# Redesigning a helical minibinder against a CinA-domain protein

The target is the CinA C-terminal domain-containing protein from Helicobacter.

Target sequence: MTNNASKVIIFLNMDIDSARVLCAEMVAKCGICWESKESYARIQGAQEQLDKFEIWVCGFFRQEVILGECIESIAIEKLKARGLTLATAESCTGGLISYRFTRIGGASSVFVGGIIGYANTIKEQILEVSKDSLQDFGAVSEPVVEQMLRGALKKFGADVAIASSGIAGPSGGSSQKPVGSVFIGVQAAGNAPMIEQHFFPTDNLNTLAKHHQPLDYTPATLSYNITAREYIQLEASAKAIEMLIKYLNDK

Starting binder sequence: SRRRRRRRRRRSSSSDDALDAEDVKELIKLVKKLIKKHPGMSFEELVELIFREFMKYLRKKGKAGLYTRRSWRRVRRIIRFLVRFFRRALRE

Folding the sequences together gives this model.
């Protein structure tokens, strides 16, 4: 009923493990269940206790901390506050970034659309990615993601774009770009892109799946049986949204 | 790259975080105190001064031996954040 209230918490200039240490007493005092992700945490508890914790954490960390219902709603509110629109250019994530936005009420005020540029010919034809870049660097590369960002900005007339290209597997990896390798980019029109290469290992997936809580928009029974491919897609989509939040916060 | 390759999340395995709530409160007090006491000191000198003073506190409590190389790295990371954070707040 009220015991399962949930929020996400992002610390802008501190790793989540150090943040956990600084918050440990209040987490215990309020009975908060803290699940650390790469750069944010999901916190759960009774609504009144979460409110108490939120008052304290915001009072102590001030502008160094952001809370919200989920990372998607945080991103939507930041875009909305600045009057910015968002478009996506997705490959390995298969539309999942776009879905994560569209499942949130009010997303239409900021999210204008996306392209699933899955095949290289679609990257060329719709996103105007150069054939030479695809041949020279491969689809899973910084130059291709940069061009996907530019293509999405142009195609949609959007203020901000997110792009993803990677190897969700089970095949297609190499020693230099193993399965789980994903390039993710964010760019505001007229500004430099932020592009990062990430690696989402699946070697111990059964252990990860056991501790991985379902996202609010995933089926309640999914966490145990998630495939390695689905894990990579979910983690890459979350990272893309985290990168967008940080990009917007840096200006 | 090599930095990203070694990154992984561990929650309950090999927990050697010796920093308890009382120690965190003392660290925060120490950071605030030494920032005010040394307004002209460089960032790096102040971080090292706070680190040495916190190490002294832990030795007096008989707790310094509980801290591993990883624990001390985290302490230094926290000190850097707190110094940056509180020095910015003082400038307002």

The structures described here, and the verdicts on binding alike, are computed predictions, not laboratory measurements.

Trial 1. Against the target, the mutations R11A and I28T, made together in the starting binder, are predicted to make for a much worse binder. Arg11 lies in the binder's N-terminal loop and rests against the target's Ser36; Ile28, on the binder's second helix, sits against the target's Phe60. Neither replacement keeps a steady contact. The binder also shifts in its modelled pose, and its Phe86 loses Phe60 as well. Threonine is smaller and more polar than isoleucine, which probably suits a greasy partner like Phe60 less well, but the trial cannot divide the loss between the two mutations. The parent remains the starting binder.

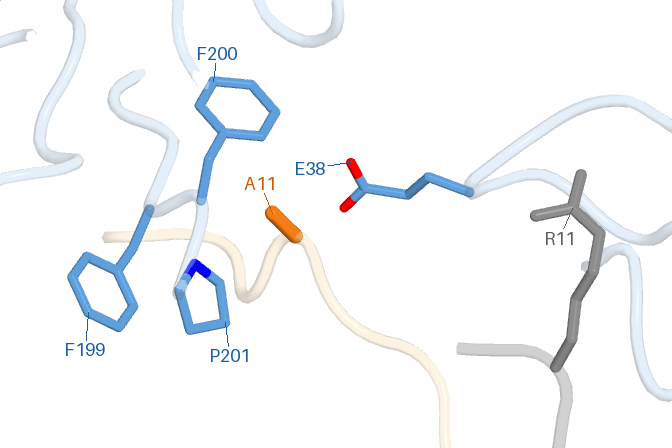
R11A, with the old side chain in gray, the new one in orange and the target's Glu38, Phe199, Phe200 and Pro201 in blue; the old binder is laid onto the new pose. The close-ups each come from a single predicted structure, whose polar contacts are dashed; the text goes by what most predictions agree on, which may be fewer bonds.

Trial 2. The model suggests that L19F leaves affinity for the target higher than before. Residue 19 is in the binder loop just ahead of the second helix, and both the old leucine and the new phenylalanine lie against the target's Val21. A likely reason is that the larger aromatic side chain offers more nonpolar surface to valine. Elsewhere, the binder's Arg74 now also touches the target's Ser18 and its Leu82 reaches Leu22, while its Arg77 gives up a salt bridge with Asp15. L19F is carried forward into the new parent.

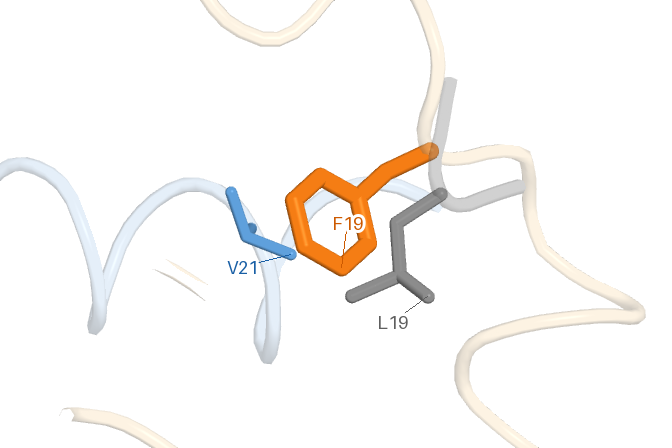
L19F beside the target's Val21.

Trial 3. In the R74F variant, the interaction with the target is predicted to be greatly weakened. In the parent, Arg74 on the binder's fourth helix forms salt bridges with the target's Asp15 and Asp17 and a hydrogen bond to Ser18. Phenylalanine cannot form those salt bridges. It still lies against Asp17 and Ser18 and adds Val21, but the modelled pose shifts. A bulky aromatic ring may simply be a poor match for this acidic, polar patch. The parent is unchanged.

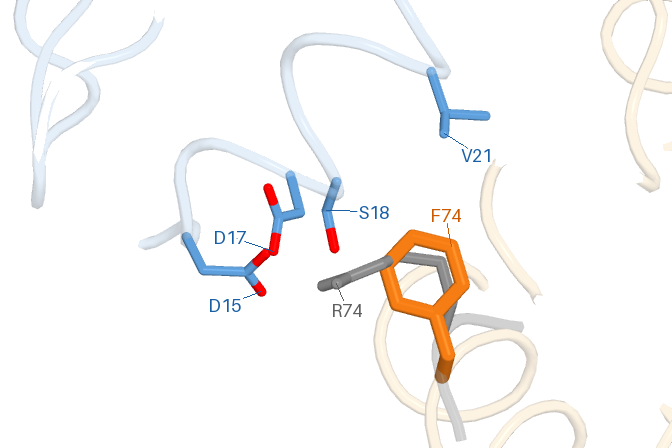
R74F, with the target's Asp15, Asp17, Ser18 and Val21.

Trial 4. Against the target, R88A is predicted to make for a worse binder. Arg88, near the end of the binder's fourth helix, pairs its positive charge with the negative charge of the target's Glu64. Alanine is short and uncharged, and it keeps no steady contact there. The binder's Phe85 gains a contact with the target's Phe60, yet this does not make up the difference. The lost salt bridge is the plausible cause. The parent stays as it was.

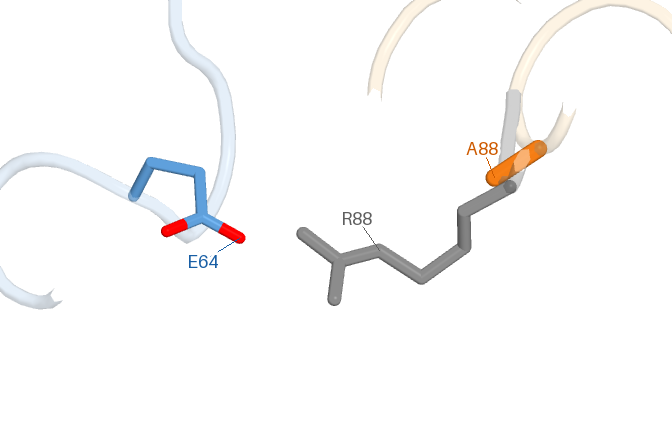
R88A, with the target's Glu64.

Trial 5. The model suggests that I28M leaves affinity for the target much lower than before. In this parent, Ile28 on the binder's second helix makes only light contact with the target's Leu22 and Phe60, whereas methionine settles more firmly against Phe60. Judged by that contact alone, the variant should not suffer. On the fourth helix, the salt bridge to the target's Asp15 passes from the binder's Arg74 to its Arg77, and Arg74 loses its hydrogen bond to Ser18. Methionine's longer, more flexible chain may fit less well here, but the contacts do not account for so large a drop. The parent is kept.

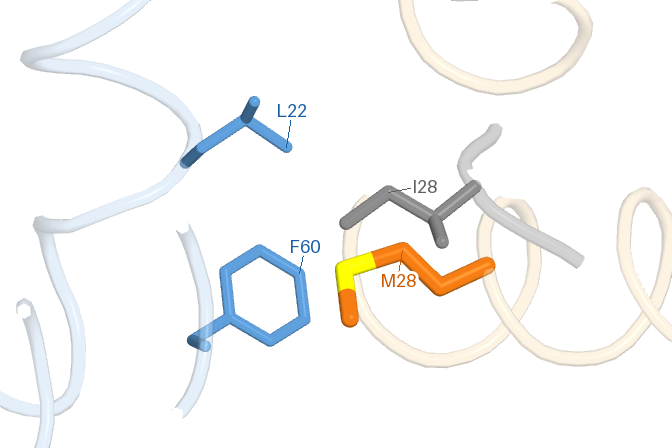
I28M, with the target's Leu22 and Phe60.

Trial 6. In the D16E variant, the interaction with the target is predicted to be about preserved. Asp16, on the binder's short first helix, only grazes the target's Val21. Glutamate has the same negative charge on a longer side chain, and it comes close to the target's Asp17, which is also negative. Like charges repel, and the modelled pose does shift, but the predicted cost is negligible, perhaps because this residue contributes little in the first place. The mutation is not carried forward.

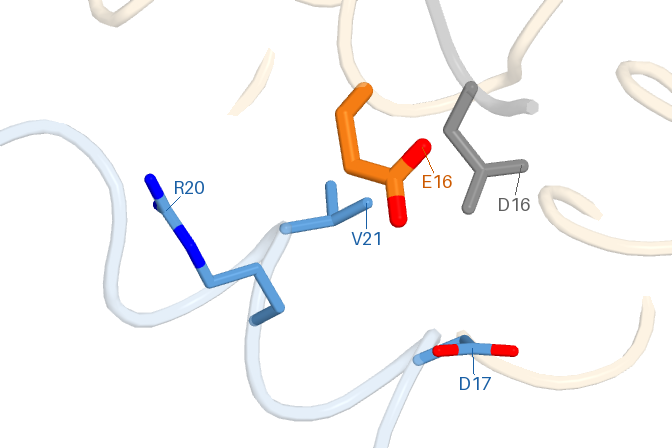
D16E, with the target's Asp17, Arg20 and Val21.

Trial 7. Against the target, D16A together with R74Y is predicted to make for a much worse binder. The parent has Asp16 lightly touching the target's Val21, and Arg74 bridging the target's Asp15 and Asp17 while hydrogen bonding to Ser18. The prediction does not settle on a trustworthy placement for the double variant, so its new contacts cannot be read. Tyrosine, an aromatic residue without a positive charge, cannot replace arginine's salt bridges, which may matter here, though the two mutations are not separated. The parent stands.

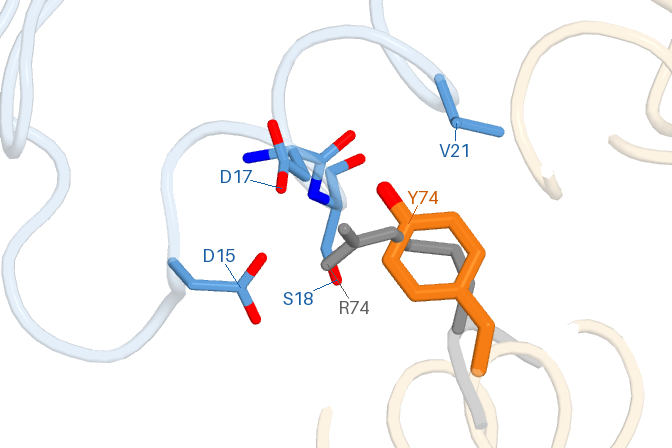
R74Y, with the target's Asp15, Asp17, Ser18 and Val21.

Trial 8. The model suggests that A21K with R84L leaves affinity for the target much lower than before. Ala21, on the binder's second helix, nestles against the target's Glu25, and the new lysine stays against the same residue. On the fourth helix, Arg84 has a slight contact with the target's Asn13, which leucine loses. Lysine's charge should be welcome near glutamate, so the contacts leave the size of the drop unexplained; a long side chain in place of a small one may be hard to accommodate. Neither mutation can be singled out, and the parent is retained.

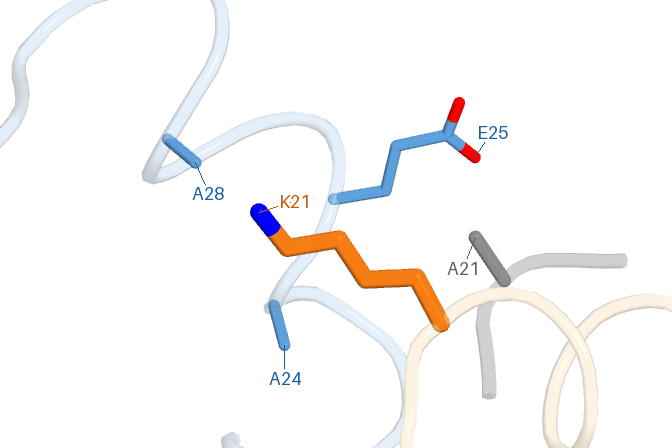
A21K, with the target's Ala24, Glu25 and Ala28.

Trial 9. In the variant carrying D16S and I78T, the interaction with the target is predicted to be greatly weakened. Asp16 touches the target's Val21 only lightly, but Ile78, on the binder's fourth helix, is buried against Ser18, Val21 and Leu22. The model gives no reliable placement for the variant, so no replacement contacts can be described. Threonine is more polar than isoleucine and offers less nonpolar surface to valine and leucine, a reasonable suspect, although the trial does not isolate it. The parent does not change.

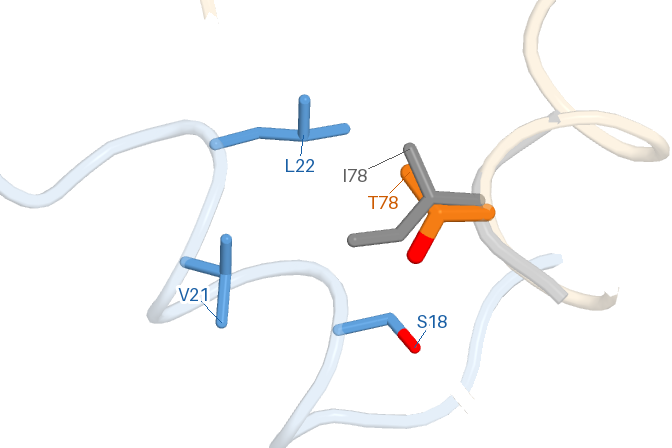
I78T, with the target's Ser18, Val21 and Leu22; the variant is laid onto the earlier design's pose.

Trial 10. Against the target, R88H is predicted to make for a much worse binder. The parent's Arg88 forms a salt bridge with the target's Glu64; histidine, shorter and mostly uncharged at neutral pH, makes no steady contact. Other contacts rearrange: the binder's Phe85 reaches the target's Phe60 and Arg62, and Arg77 takes over the salt bridge with Asp15 from Arg74, while Leu82 leaves Leu22. Loss of a dependable positive charge beside Glu64 is the likeliest reason, though it does not explain why histidine fares worse than alanine did. The parent holds.

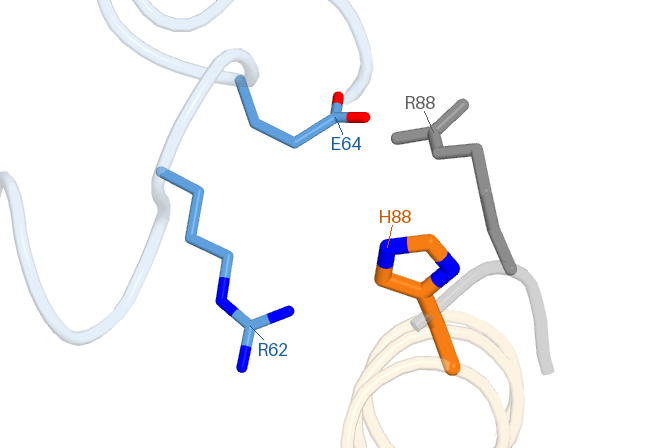
R88H, with the target's Arg62 and Glu64.

Trial 11. The model suggests that D16M with F86M leaves affinity for the target about where it was. Asp16's faint contact with the target's Val21 disappears with methionine. On the fourth helix, Phe86 brushes the target's Phe60, and methionine does the same. Methionine is also nonpolar, which may be enough for such a marginal contact. The pair is not carried forward.

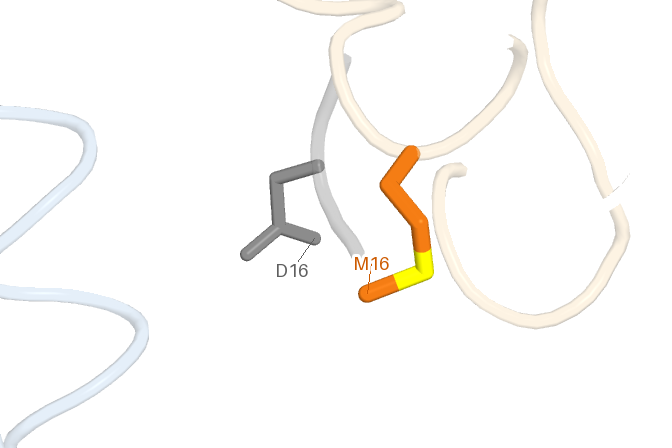
D16M, with the old binder laid onto the new pose; no target residue lies close enough to be drawn.

Trial 12. In the variant carrying R5S and R74L, the interaction with the target is predicted to be strengthened. Residue 5, in the binder's N-terminal loop, has no steady target contact before or after. At position 74, leucine gives up arginine's salt bridges with the target's Asp15 and Asp17 and its hydrogen bond to Ser18, but still lies against Asp17 and Ser18. The binder's Arg77 now contacts Asp15 and forms a salt bridge with it. Leucine may suit the spot by being nonpolar without a bulky ring, while Arg77 answers the acidic charge. The visible changes centre on position 74, but the gain belongs to the pair. Both mutations join L19F in the new parent.

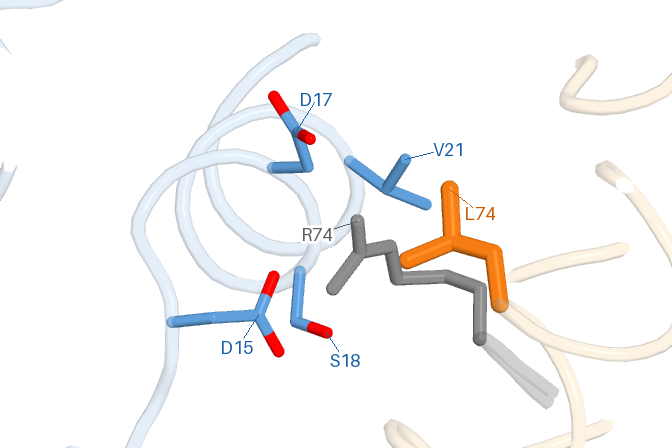
R74L, with the target's Asp15, Asp17, Ser18 and Val21.

Trial 13. Against the target, K25Q with I28V is predicted to make for a binder about equal to the parent. Both positions are on the binder's second helix. Lys25 forms a salt bridge with the target's Glu25 but also sits near the like-charged Lys29; glutamine exchanges the salt bridge for a hydrogen bond to Glu25. Ile28 rests against the target's Phe60, and the slightly smaller valine touches Phe60 and Leu22 only lightly. Glutamine's polarity and valine's similar shape may explain the small net effect. The parent is kept.

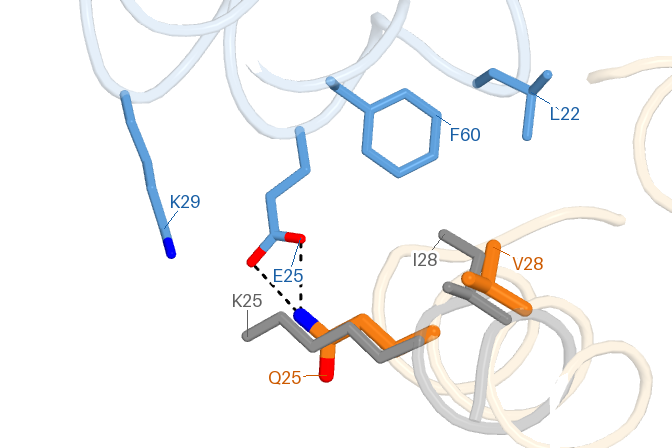
K25Q and I28V, with the target's Leu22, Glu25, Lys29 and Phe60.

Trial 14. The model suggests that F19Q with R77H leaves affinity for the target much lower than before. In the parent, Phe19 lies against the target's Val21, and Arg77 forms a salt bridge with Asp15. The variant has no dependable modelled placement, so its contacts remain unknown. Glutamine is a polar substitute beside valine, and histidine a weaker source of positive charge beside aspartate; either could contribute, and the trial cannot say which does. The parent stays in place.

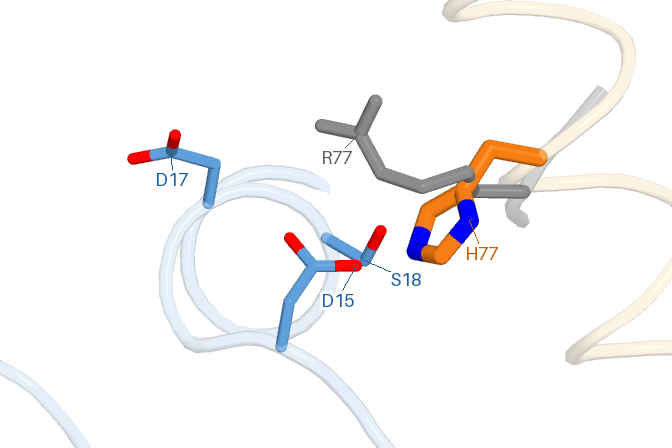
R77H, with the target's Asp15, Asp17 and Ser18; the variant is laid onto the earlier design's pose.

The best design overall is therefore the starting binder with L19F, R5S and R74L, and it is predicted to bind better than the start.

Final binder sequence: SRRRSRRRRRRSSSSDDAFDAEDVKELIKLVKKLIKKHPGMSFEELVELIFREFMKYLRKKGKAGLYTRRSWRLVRRIIRFLVRFFRRALRE

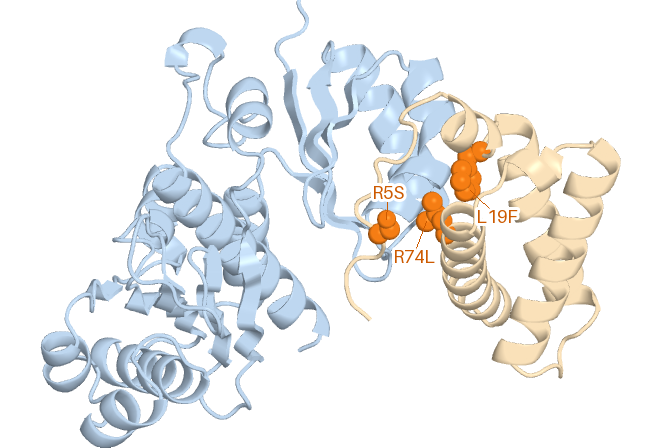
The whole final complex, with the target in pale blue, the binder in pale orange and the side chains that differ from the start as orange spheres.

What this target wants from a binder, as far as the predictions show, is a nonpolar core with positive charge around it. They favor an aromatic residue at binder position 19, against the target's Val21, and a nonpolar one at position 78, against Val21 and Leu22. The evidence for 78 comes from a paired trial. At position 28, near Phe60, isoleucine is the safe choice: valine is tolerated alongside K25Q, methionine is not, and threonine fails in company with R11A.

Position 74 favors leucine over phenylalanine, and tyrosine also fails, though in a pair. Arginine works there too, but less well than the combination of leucine and R5S. Arg77 is worth keeping opposite Asp15, with the caution that its replacement came together with F19Q. Arg88 mattered opposite Glu64 in the earlier parent, where both alanine and histidine did worse; the final model no longer shows that contact, so its present value is uncertain. Position 25 seems to need only a polar partner for Glu25, and position 16 accepts glutamate, or methionine alongside F86M, with little change.

The predictions advise against bulky aromatics at 74 and against losing positive charge near the target's acidic residues without a replacement. They also urge caution with polar substitutions in the nonpolar core and with lysine at 21, since those losses came in paired trials.